Mutations in an antibody Fv against a DUF2584 protein

Target, a DUF2584 domain-containing protein from the Terrabacteria group: MGMPCEVNSILKLKPTQGYPTALKPEHSYIGQKEGYRLFPIDVPIPLVDQAWMAHADVIITKLTWAEGVTHLEFKLARLYPSPFSVKG

Starting antibody Fv: VH: EVQLVQSGAEVKKPGESLKISCKGSGYNFAVHYVGWVRQMPGKGLEWMGLILPASGLTEYSPSFQGQVTISADKSITTAYLQWSSLKASDTAMYYCARTRLKKYWLIDSWGQGTLVTVSS VL: DIVMTQTPLSSPVTLGQPASISCRSSQSLLTDEGDTILSWLQQRPGQPPRLLIYEASKRFSGVPDRFSGSGAGTDFTLKISRVEAEDVGVYYCMQSLQFPFTFGGGTKVEIK

Predicted structure:
Amino acid sequence: MGMPCEVNSILKLKPTQGYPTALKPEHSYIGQKEGYRLFPIDVPIPLVDQAWMAHADVIITKLTWAEGVTHLEFKLARLYPSPFSVKG
Amino acid sequence: EVQLVQSGAEVKKPGESLKISCKGSGYNFAVHYVGWVRQMPGKGLEWMGLILPASGLTEYSPSFQGQVTISADKSITTAYLQWSSLKASDTAMYYCARTRLKKYWLIDSWGQGTLVTVSS
Amino acid sequence: DIVMTQTPLSSPVTLGQPASISCRSSQSLLTDEGDTILSWLQQRPGQPPRLLIYEASKRFSGVPDRFSGSGAGTDFTLKISRVEAEDVGVYYCMQSLQFPFTFGGGTKVEIK
């Protein structure tokens, strides 16, 4: 039996899914997404808020699938000078 | 039945190290977060952080980042809270708590607490 | 951080009479799906906390129906319809909408 496989190029989070209130370089954050999802590990991807605005690149350092949820640990890679919309 | 059983009370001196434990049973320990909460004498509750034992995923409250280490050993269904160098201000009751995540975060079970006393 | 403020600090009540505890958050605990991420905990003397109410108004398993929660947004209330001797203790509101989780300062319920 294979696992569902959907590779994401952004990390979009609602506040309840772990969108950080502040991004600090020394800090690790936990996020979660419903379902079993794949994200690139150890490379920068956009962190996107619930309004589809990207404010920073983050690096996902750990990914765990458990009980229908994708659990993520990530850290700040760089903060953008200006946020931008990723909604097309 | 979900149970979290913590290690016994500790009396320590400033500068000593300490590692206290929280053993979970009655549920799939590895895939449920274990949180830690401090209660200073006569005070309320303070969130310290949590760990997902399966992977070691951790998040610390900013007030505790760099002050303690949260870890787990899923093979013995045990989470840990440790200090490399205790201070008198670390005197408190420490609770572990099962912190479930489904749609929303919820603390639904608590350990009995570990009293840590740090004095000269 | 979301600040949680409880009143009163102490609530002496006569056995069998109601008690009402208030909690206010410094920002809304309401999600975009209409849920309110507020819990109530009970800590009896010498015991760990236990969960009473979650999502502002839902009773946790095994909690007696004399406990009820209400409120949305920033103002919340825990009510005990008929206080019993076993209800003596400190009650905390708690938000788990965002890290770090934060607790109210506590309200002590005692029998007078």

All structures and outcomes here were computed predictions, not experimental measurements. Numbering is sequential along each chain and follows no antibody scheme.

The site centered on target strands bearing Ile30, Lys62, Thr64 and His71, which were met by VH CDR-H1 and CDR-H2. CDR-H3 reached the target's Gln32 and Thr16, while VL touched Thr21 and used its Asp32 and Glu33 to form salt bridges with target Lys14. Each mutant was built on and compared with the best design so far, called the parent.

The first mutant changed VH serine 55 to isoleucine and leucine 57 to methionine. Ser55 had hydrogen-bonded to target Thr64 and, through its backbone, to Lys62, while Leu57 lay against target Lys62, His71, Leu72 and Glu73. Predicted association was strongly disfavored relative to the parent. No reliable pose emerged, and the two mutations' effects could not be separated.

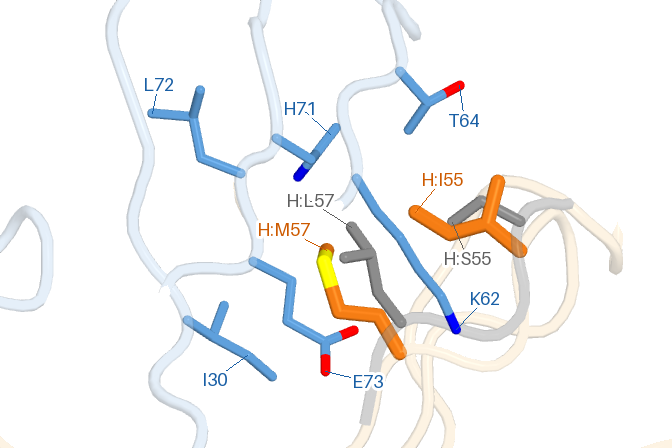
VH serine 55 to isoleucine and leucine 57 to methionine, with old side chains gray, new ones orange, and target residues including Lys62, Thr64 and His71 blue. Here and below, any dashes link polar atoms that lie close in one sampled model; the text counts only contacts that most of the models share.

VH leucine 52 to serine altered a CDR-H2 residue that rested on target His71. This mutant was predicted to bind far less tightly than the parent. Its placement was uncertain, but a small polar serine probably could not cover the histidine ring as leucine had.

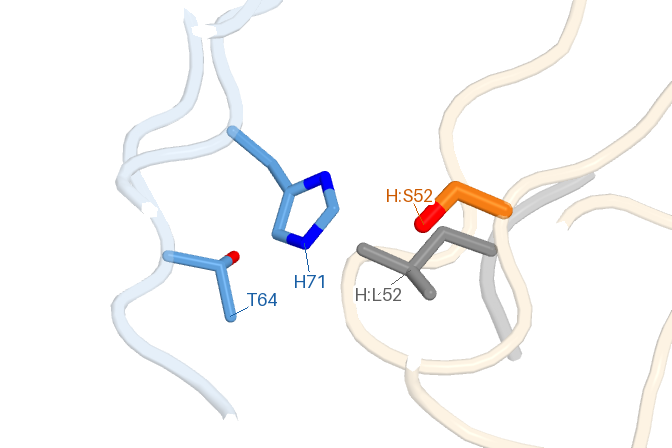
VH leucine 52 to serine, with target Thr64 and His71.

Next, VH tyrosine 33 to phenylalanine came with VH alanine 54 to glycine. Tyr33 had touched target Ile30 and His71 and hydrogen-bonded to the latter, whereas Ala54 had no lasting contact. The modeled complex was greatly destabilized and gave no dependable geometry. Phenylalanine lacks the hydroxyl for that bond, a plausible cause, although the pairing left this unproven.

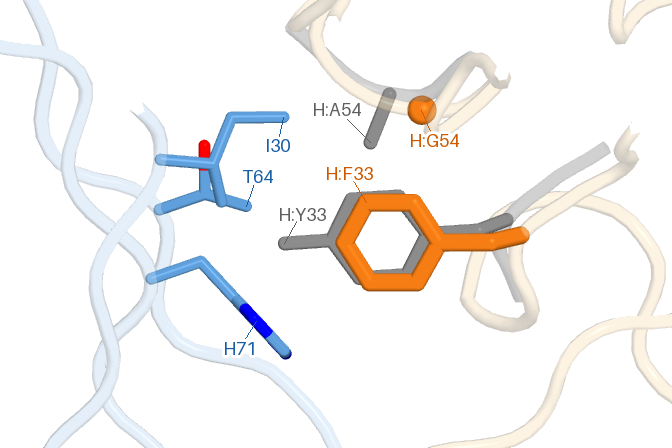
VH tyrosine 33 to phenylalanine and alanine 54 to glycine, with target Ile30, Thr64 and His71.

VH valine 31 to aspartate replaced a CDR-H1 side chain lying against target Ala66 and Glu67. The target was expected to be bound worse than by the parent. The new contacts were unresolved, but a carboxylate beside Glu67 may have been repelled.

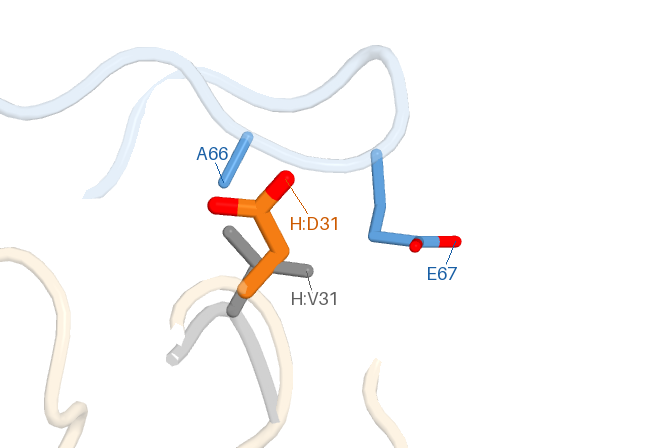
VH valine 31 to aspartate, with target Ala66 and Glu67.

In CDR-H3, VH tyrosine 104 to leucine changed a residue that leaned on Thr16, in a target helix. Computed association was heavily disfavored relative to the parent. The mutant could not be placed with confidence, though a broad aromatic ring may have reached the threonine better than a shorter, branched chain could.

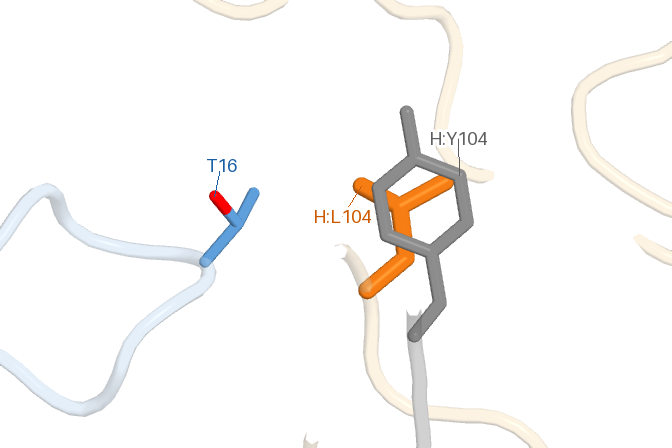
VH tyrosine 104 to leucine, with target Thr16.

VH leucine 52 to aspartate returned to the contact with target His71. The mutant was predicted to bind less tightly than the parent, and its pose was unclear. Aspartate can pair with histidine, but any such attraction apparently did not repay the loss of nonpolar packing and the cost of burying a charge.

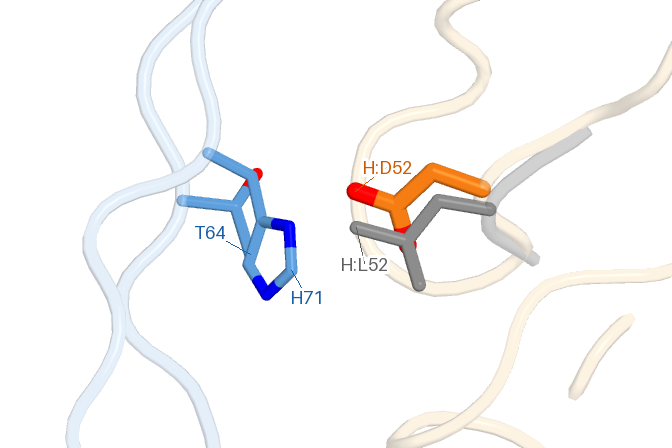
VH leucine 52 to aspartate, laid onto the parent's pose, with target Thr64 and His71.

VH alanine 54 to serine added a hydroxyl at a CDR-H2 position without persistent target contact. When it was modeled, the complex was destabilized. No trustworthy pose resulted, and the parent's contacts did not explain the loss.

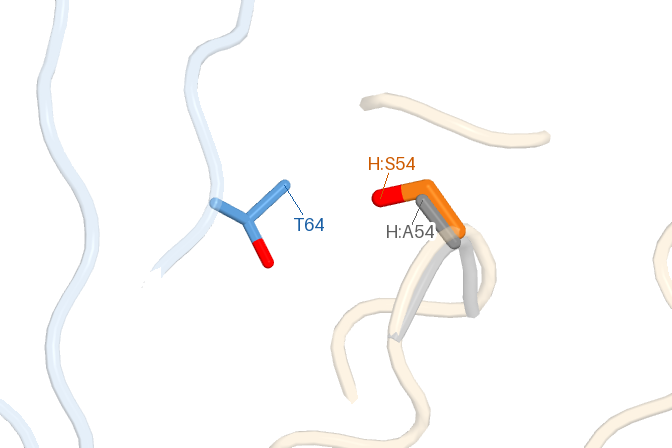
VH alanine 54 to serine, with target Thr64.

VH leucine 52 to tyrosine put an aromatic ring where leucine had met target His71. The target was expected to be bound much worse than by the parent, and no clear binding mode emerged. Tyrosine was perhaps too bulky. With serine and aspartate also disfavored, the position appeared to need a medium-sized nonpolar side chain.

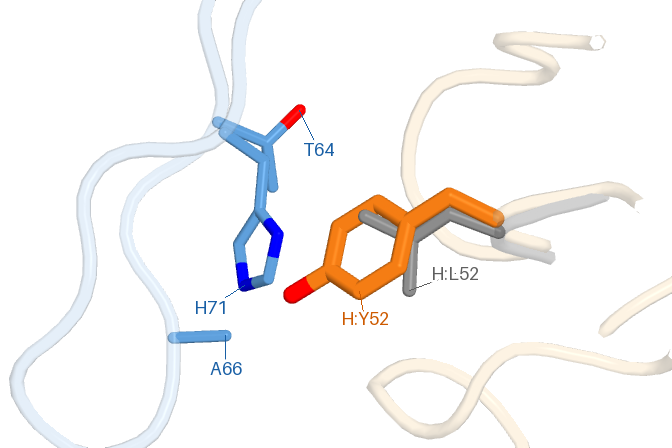
VH leucine 52 to tyrosine, laid onto the parent's pose, with target Thr64, Ala66 and His71.

Another mutant combined VH valine 31 to asparagine with VH alanine 54 to glycine. Val31 had touched target Ala66 and Glu67, and Ala54 had no regular partner. Predicted association was favored, and this mutant became the parent, carrying both mutations forward. Asn31 kept valine's contacts and added a hydrogen bond to Glu67, while Gly54 still had no regular partner. The backbones of VH Gly56 and Thr58 gained hydrogen bonds to target Lys62 and Glu73, respectively, and VH Ser55 lost its bond to Thr64. A neutral amide can donate to glutamate without repulsion, and glycine may have let CDR-H2 settle differently, but neither mutation was tested alone.

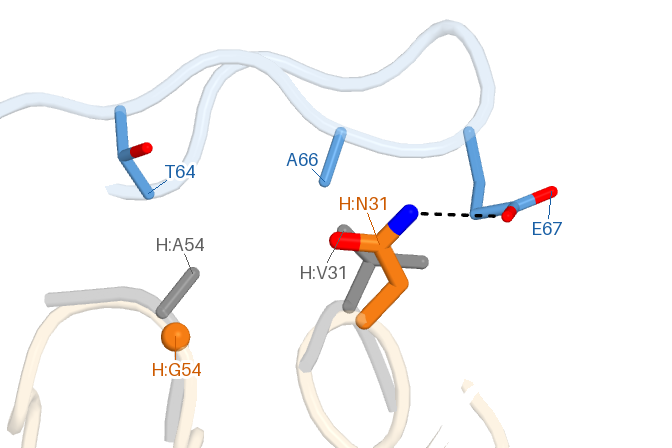
VH valine 31 to asparagine and alanine 54 to glycine, with target Thr64, Ala66 and Glu67.

VH leucine 57 to isoleucine was paired with VH isoleucine 107 to methionine. Leu57 had spanned target Lys62, His71, Leu72 and Glu73, while Ile107 in CDR-H3 made no consistent contact. The mutant was predicted to bind less tightly than the parent. Ile57 kept those neighbors and added target Ile30, and Met107 stayed off the interface. An added contact thus did not ensure a better fit, and the contacts did not reveal which mutation was responsible.

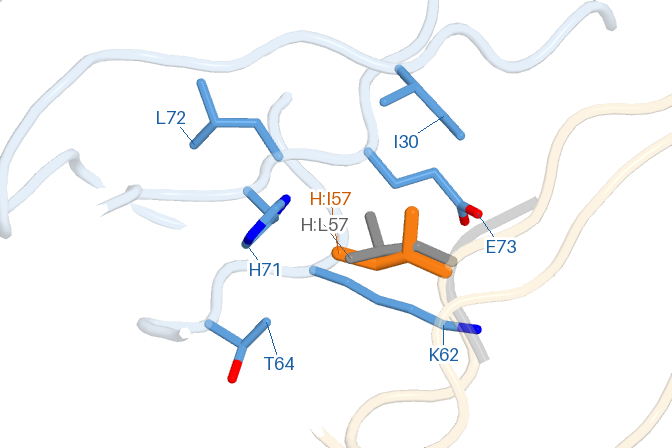
VH leucine 57 to isoleucine, with target residues including Ile30, Lys62, His71 and Glu73.

VH asparagine 31 to arginine replaced the residue that touched target Ala66 and hydrogen-bonded to Glu67. The modeled complex was severely destabilized, leaving no reliable pose. Although arginine's charge complements glutamate, its long side chain probably did not fit a spot that had accommodated valine and asparagine.

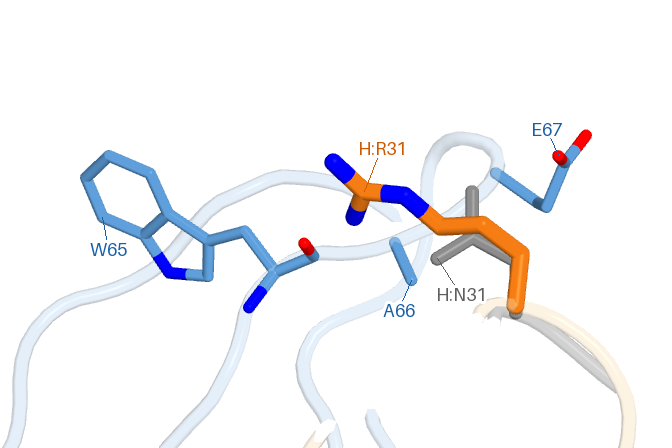
VH asparagine 31 to arginine, laid onto the parent's pose, with target Trp65, Ala66 and Glu67.

VL phenylalanine 99 to tyrosine added a hydroxyl to a CDR-L3 ring that grazed target Thr21. The target was expected to be bound worse than by the parent. Tyr99 made the same glancing contact, while VH Leu50 and Trp105 newly met target Ile30 and Gln32, respectively. These changes offered no clear reason for the decline.

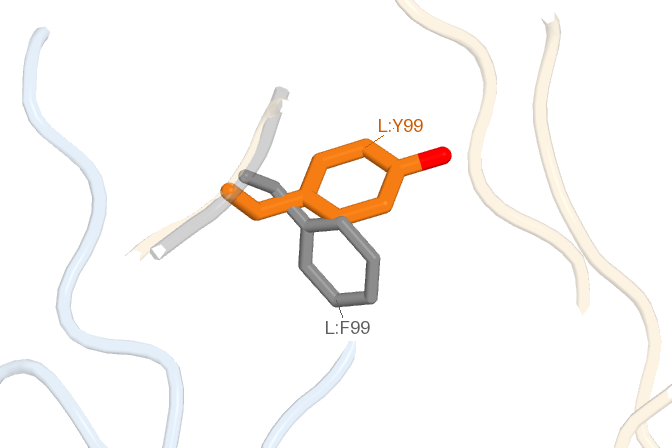
VL phenylalanine 99 to tyrosine, with no target residue near enough to draw.

VH serine 55 to alanine changed a residue that, in this parent, sat against target Thr64 without a hydrogen bond. Computed association was favored, so the Ala55 mutant became the parent. Alanine kept the Thr64 contact, and VH Thr58 gained a further hydrogen bond to target Glu73. A hydroxyl is costly to shield from water when it has no partner, so removing it may have suited the approach to threonine's methyl group.

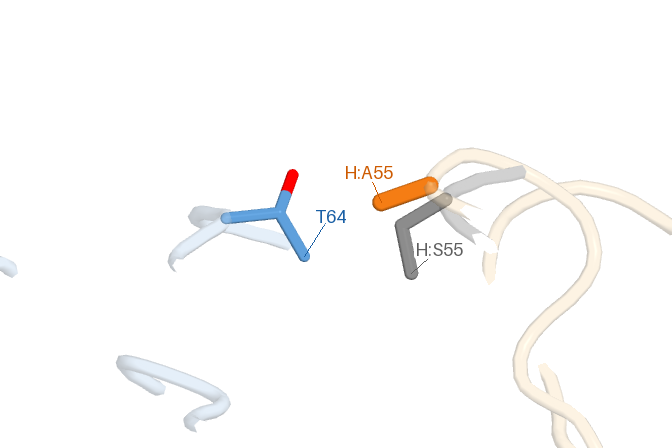
VH serine 55 to alanine, with target Thr64.

VH alanine 55 to serine was then combined with VL phenylalanine 60 to alanine. Ala55 had rested on target Thr64, and Phe60 in CDR-L2 had no stable target contact. The mutant was predicted to bind far less tightly than the parent. Ser55 still touched Thr64, and Ala60 remained out of contact. Restoring serine presumably undid the preceding gain, and losing the ring may also have disturbed the antibody's own packing, though that mutation was never isolated.

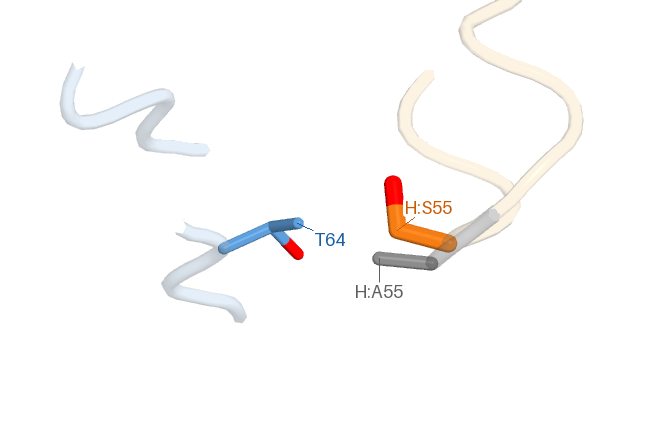
VH alanine 55 to serine, with target Thr64.

VH tyrosine 104 to isoleucine revisited the ring lying on target Thr16. When this was modeled, the complex was destabilized. Ile104 held no steady contact, and the added bond between VH Thr58 and target Glu73 disappeared. As with leucine, a shorter aliphatic chain seemed unable to replace the ring's reach.

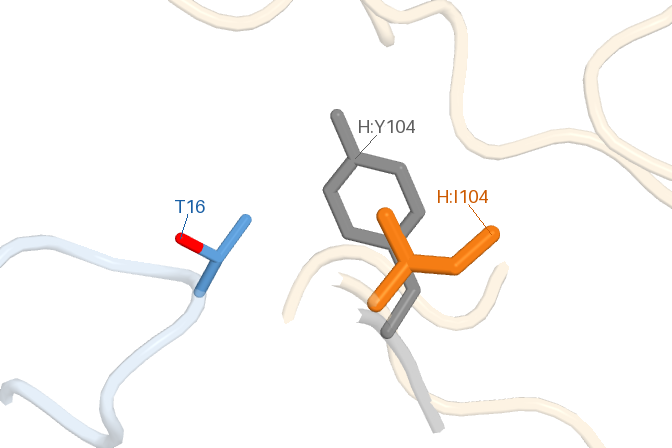
VH tyrosine 104 to isoleucine, with target Thr16.

VH alanine 55 to leucine enlarged the side chain facing target Thr64. The target was expected to be bound much worse than by the parent. No convincing pose was found, but the gap was probably too narrow for leucine, a reading consistent with the earlier double mutant containing Ile55.

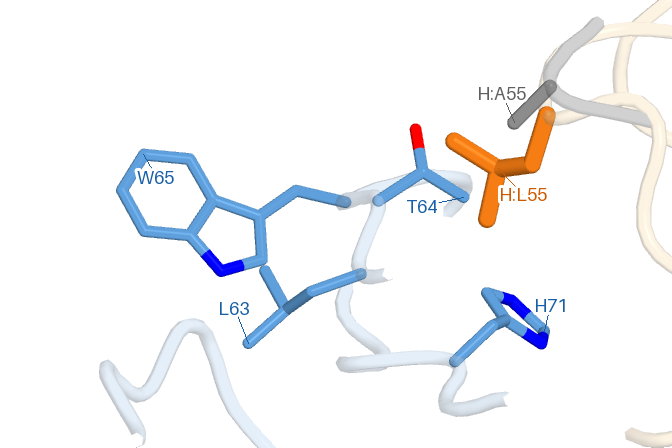
VH alanine 55 to leucine, laid onto the parent's pose, with target Leu63, Thr64, Trp65 and His71.

VH glycine 56 to aspartate added a charge at a residue whose backbone hydrogen-bonded to target Lys62. Predicted association was on par with that of the parent, which was retained. The backbone bond survived, VL Asp32 gained packing against target Lys14, and VH Thr58 lost its added bond to target Glu73. Asp56 formed no salt bridge with Lys62, suggesting that this position contributed mainly through its backbone.

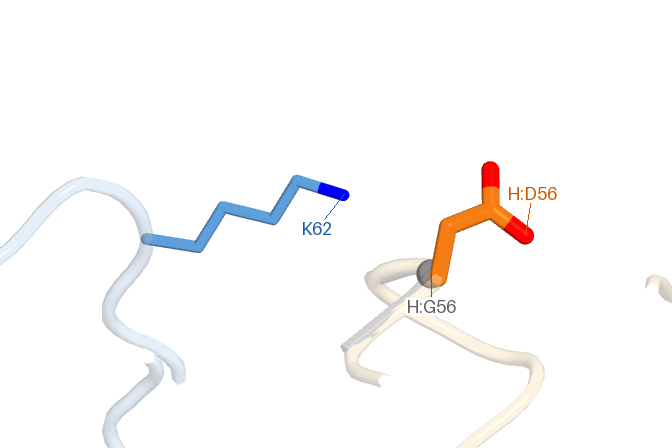
VH glycine 56 to aspartate, with target Lys62.

VH glutamate 59 to serine shortened a side chain that lay along target Tyr29 and Ile30 and hydrogen-bonded to the Ile30 backbone. The mutant was predicted to bind less tightly than the parent. Ser59 kept only the packing against Ile30, and the added bond from VH Thr58 to target Glu73 was lost too. Serine was probably too short to reach the target's backbone.

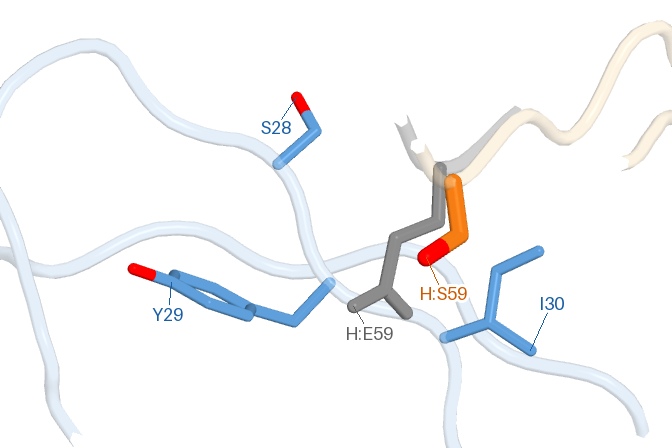
VH glutamate 59 to serine, with target Ser28, Tyr29 and Ile30.

The best design overall carried VH valine 31 to asparagine, alanine 54 to glycine and serine 55 to alanine. It was predicted to bind far better than the start, and its interface was modeled with moderate confidence.

Final sequence: VH: EVQLVQSGAEVKKPGESLKISCKGSGYNFANHYVGWVRQMPGKGLEWMGLILPGAGLTEYSPSFQGQVTISADKSITTAYLQWSSLKASDTAMYYCARTRLKKYWLIDSWGQGTLVTVSS VL: DIVMTQTPLSSPVTLGQPASISCRSSQSLLTDEGDTILSWLQQRPGQPPRLLIYEASKRFSGVPDRFSGSGAGTDFTLKISRVEAEDVGVYYCMQSLQFPFTFGGGTKVEIK

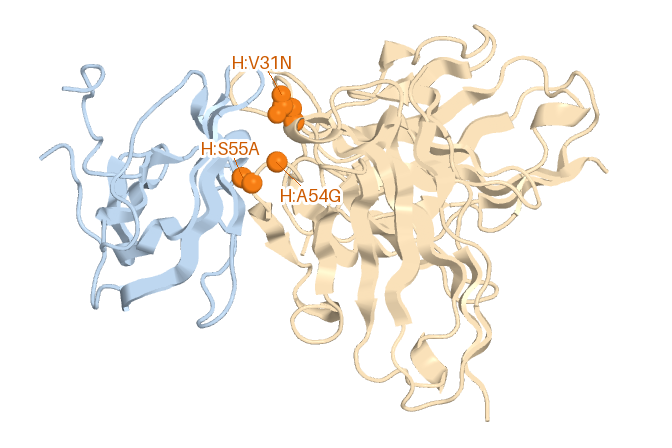
The whole final complex, with the target pale blue, the binder pale orange, and side chains that differ from the start as orange spheres.

Against this target, the predictions favored a close fit of CDR-H1 and CDR-H2 to the strands. In VH, that meant a compact neutral amide at 31 beside target Glu67, leucine at 52 on His71, a small nonpolar residue at 55 against Thr64, and glutamate at 59 reaching the Ile30 backbone. In CDR-H3 they favored tyrosine at 104 over target Thr16. VH Tyr33, Gly54 and Leu57 belonged to the preferred combination, although they were tested only in paired mutations. The VL salt bridges to target Lys14 and the final contacts of VH framework residues Tyr60 and Gln65 with target His27 went untested.

The predictions disfavored aspartate or arginine at VH 31, polar or bulky replacements at 52, serine at 54, large side chains at 55, shortening at 59, aliphatic substitutes at 104, and tyrosine at VL 99. Fit appeared to matter more than charge, since placing an opposite charge near target Glu67 or Lys62 brought no predicted gain.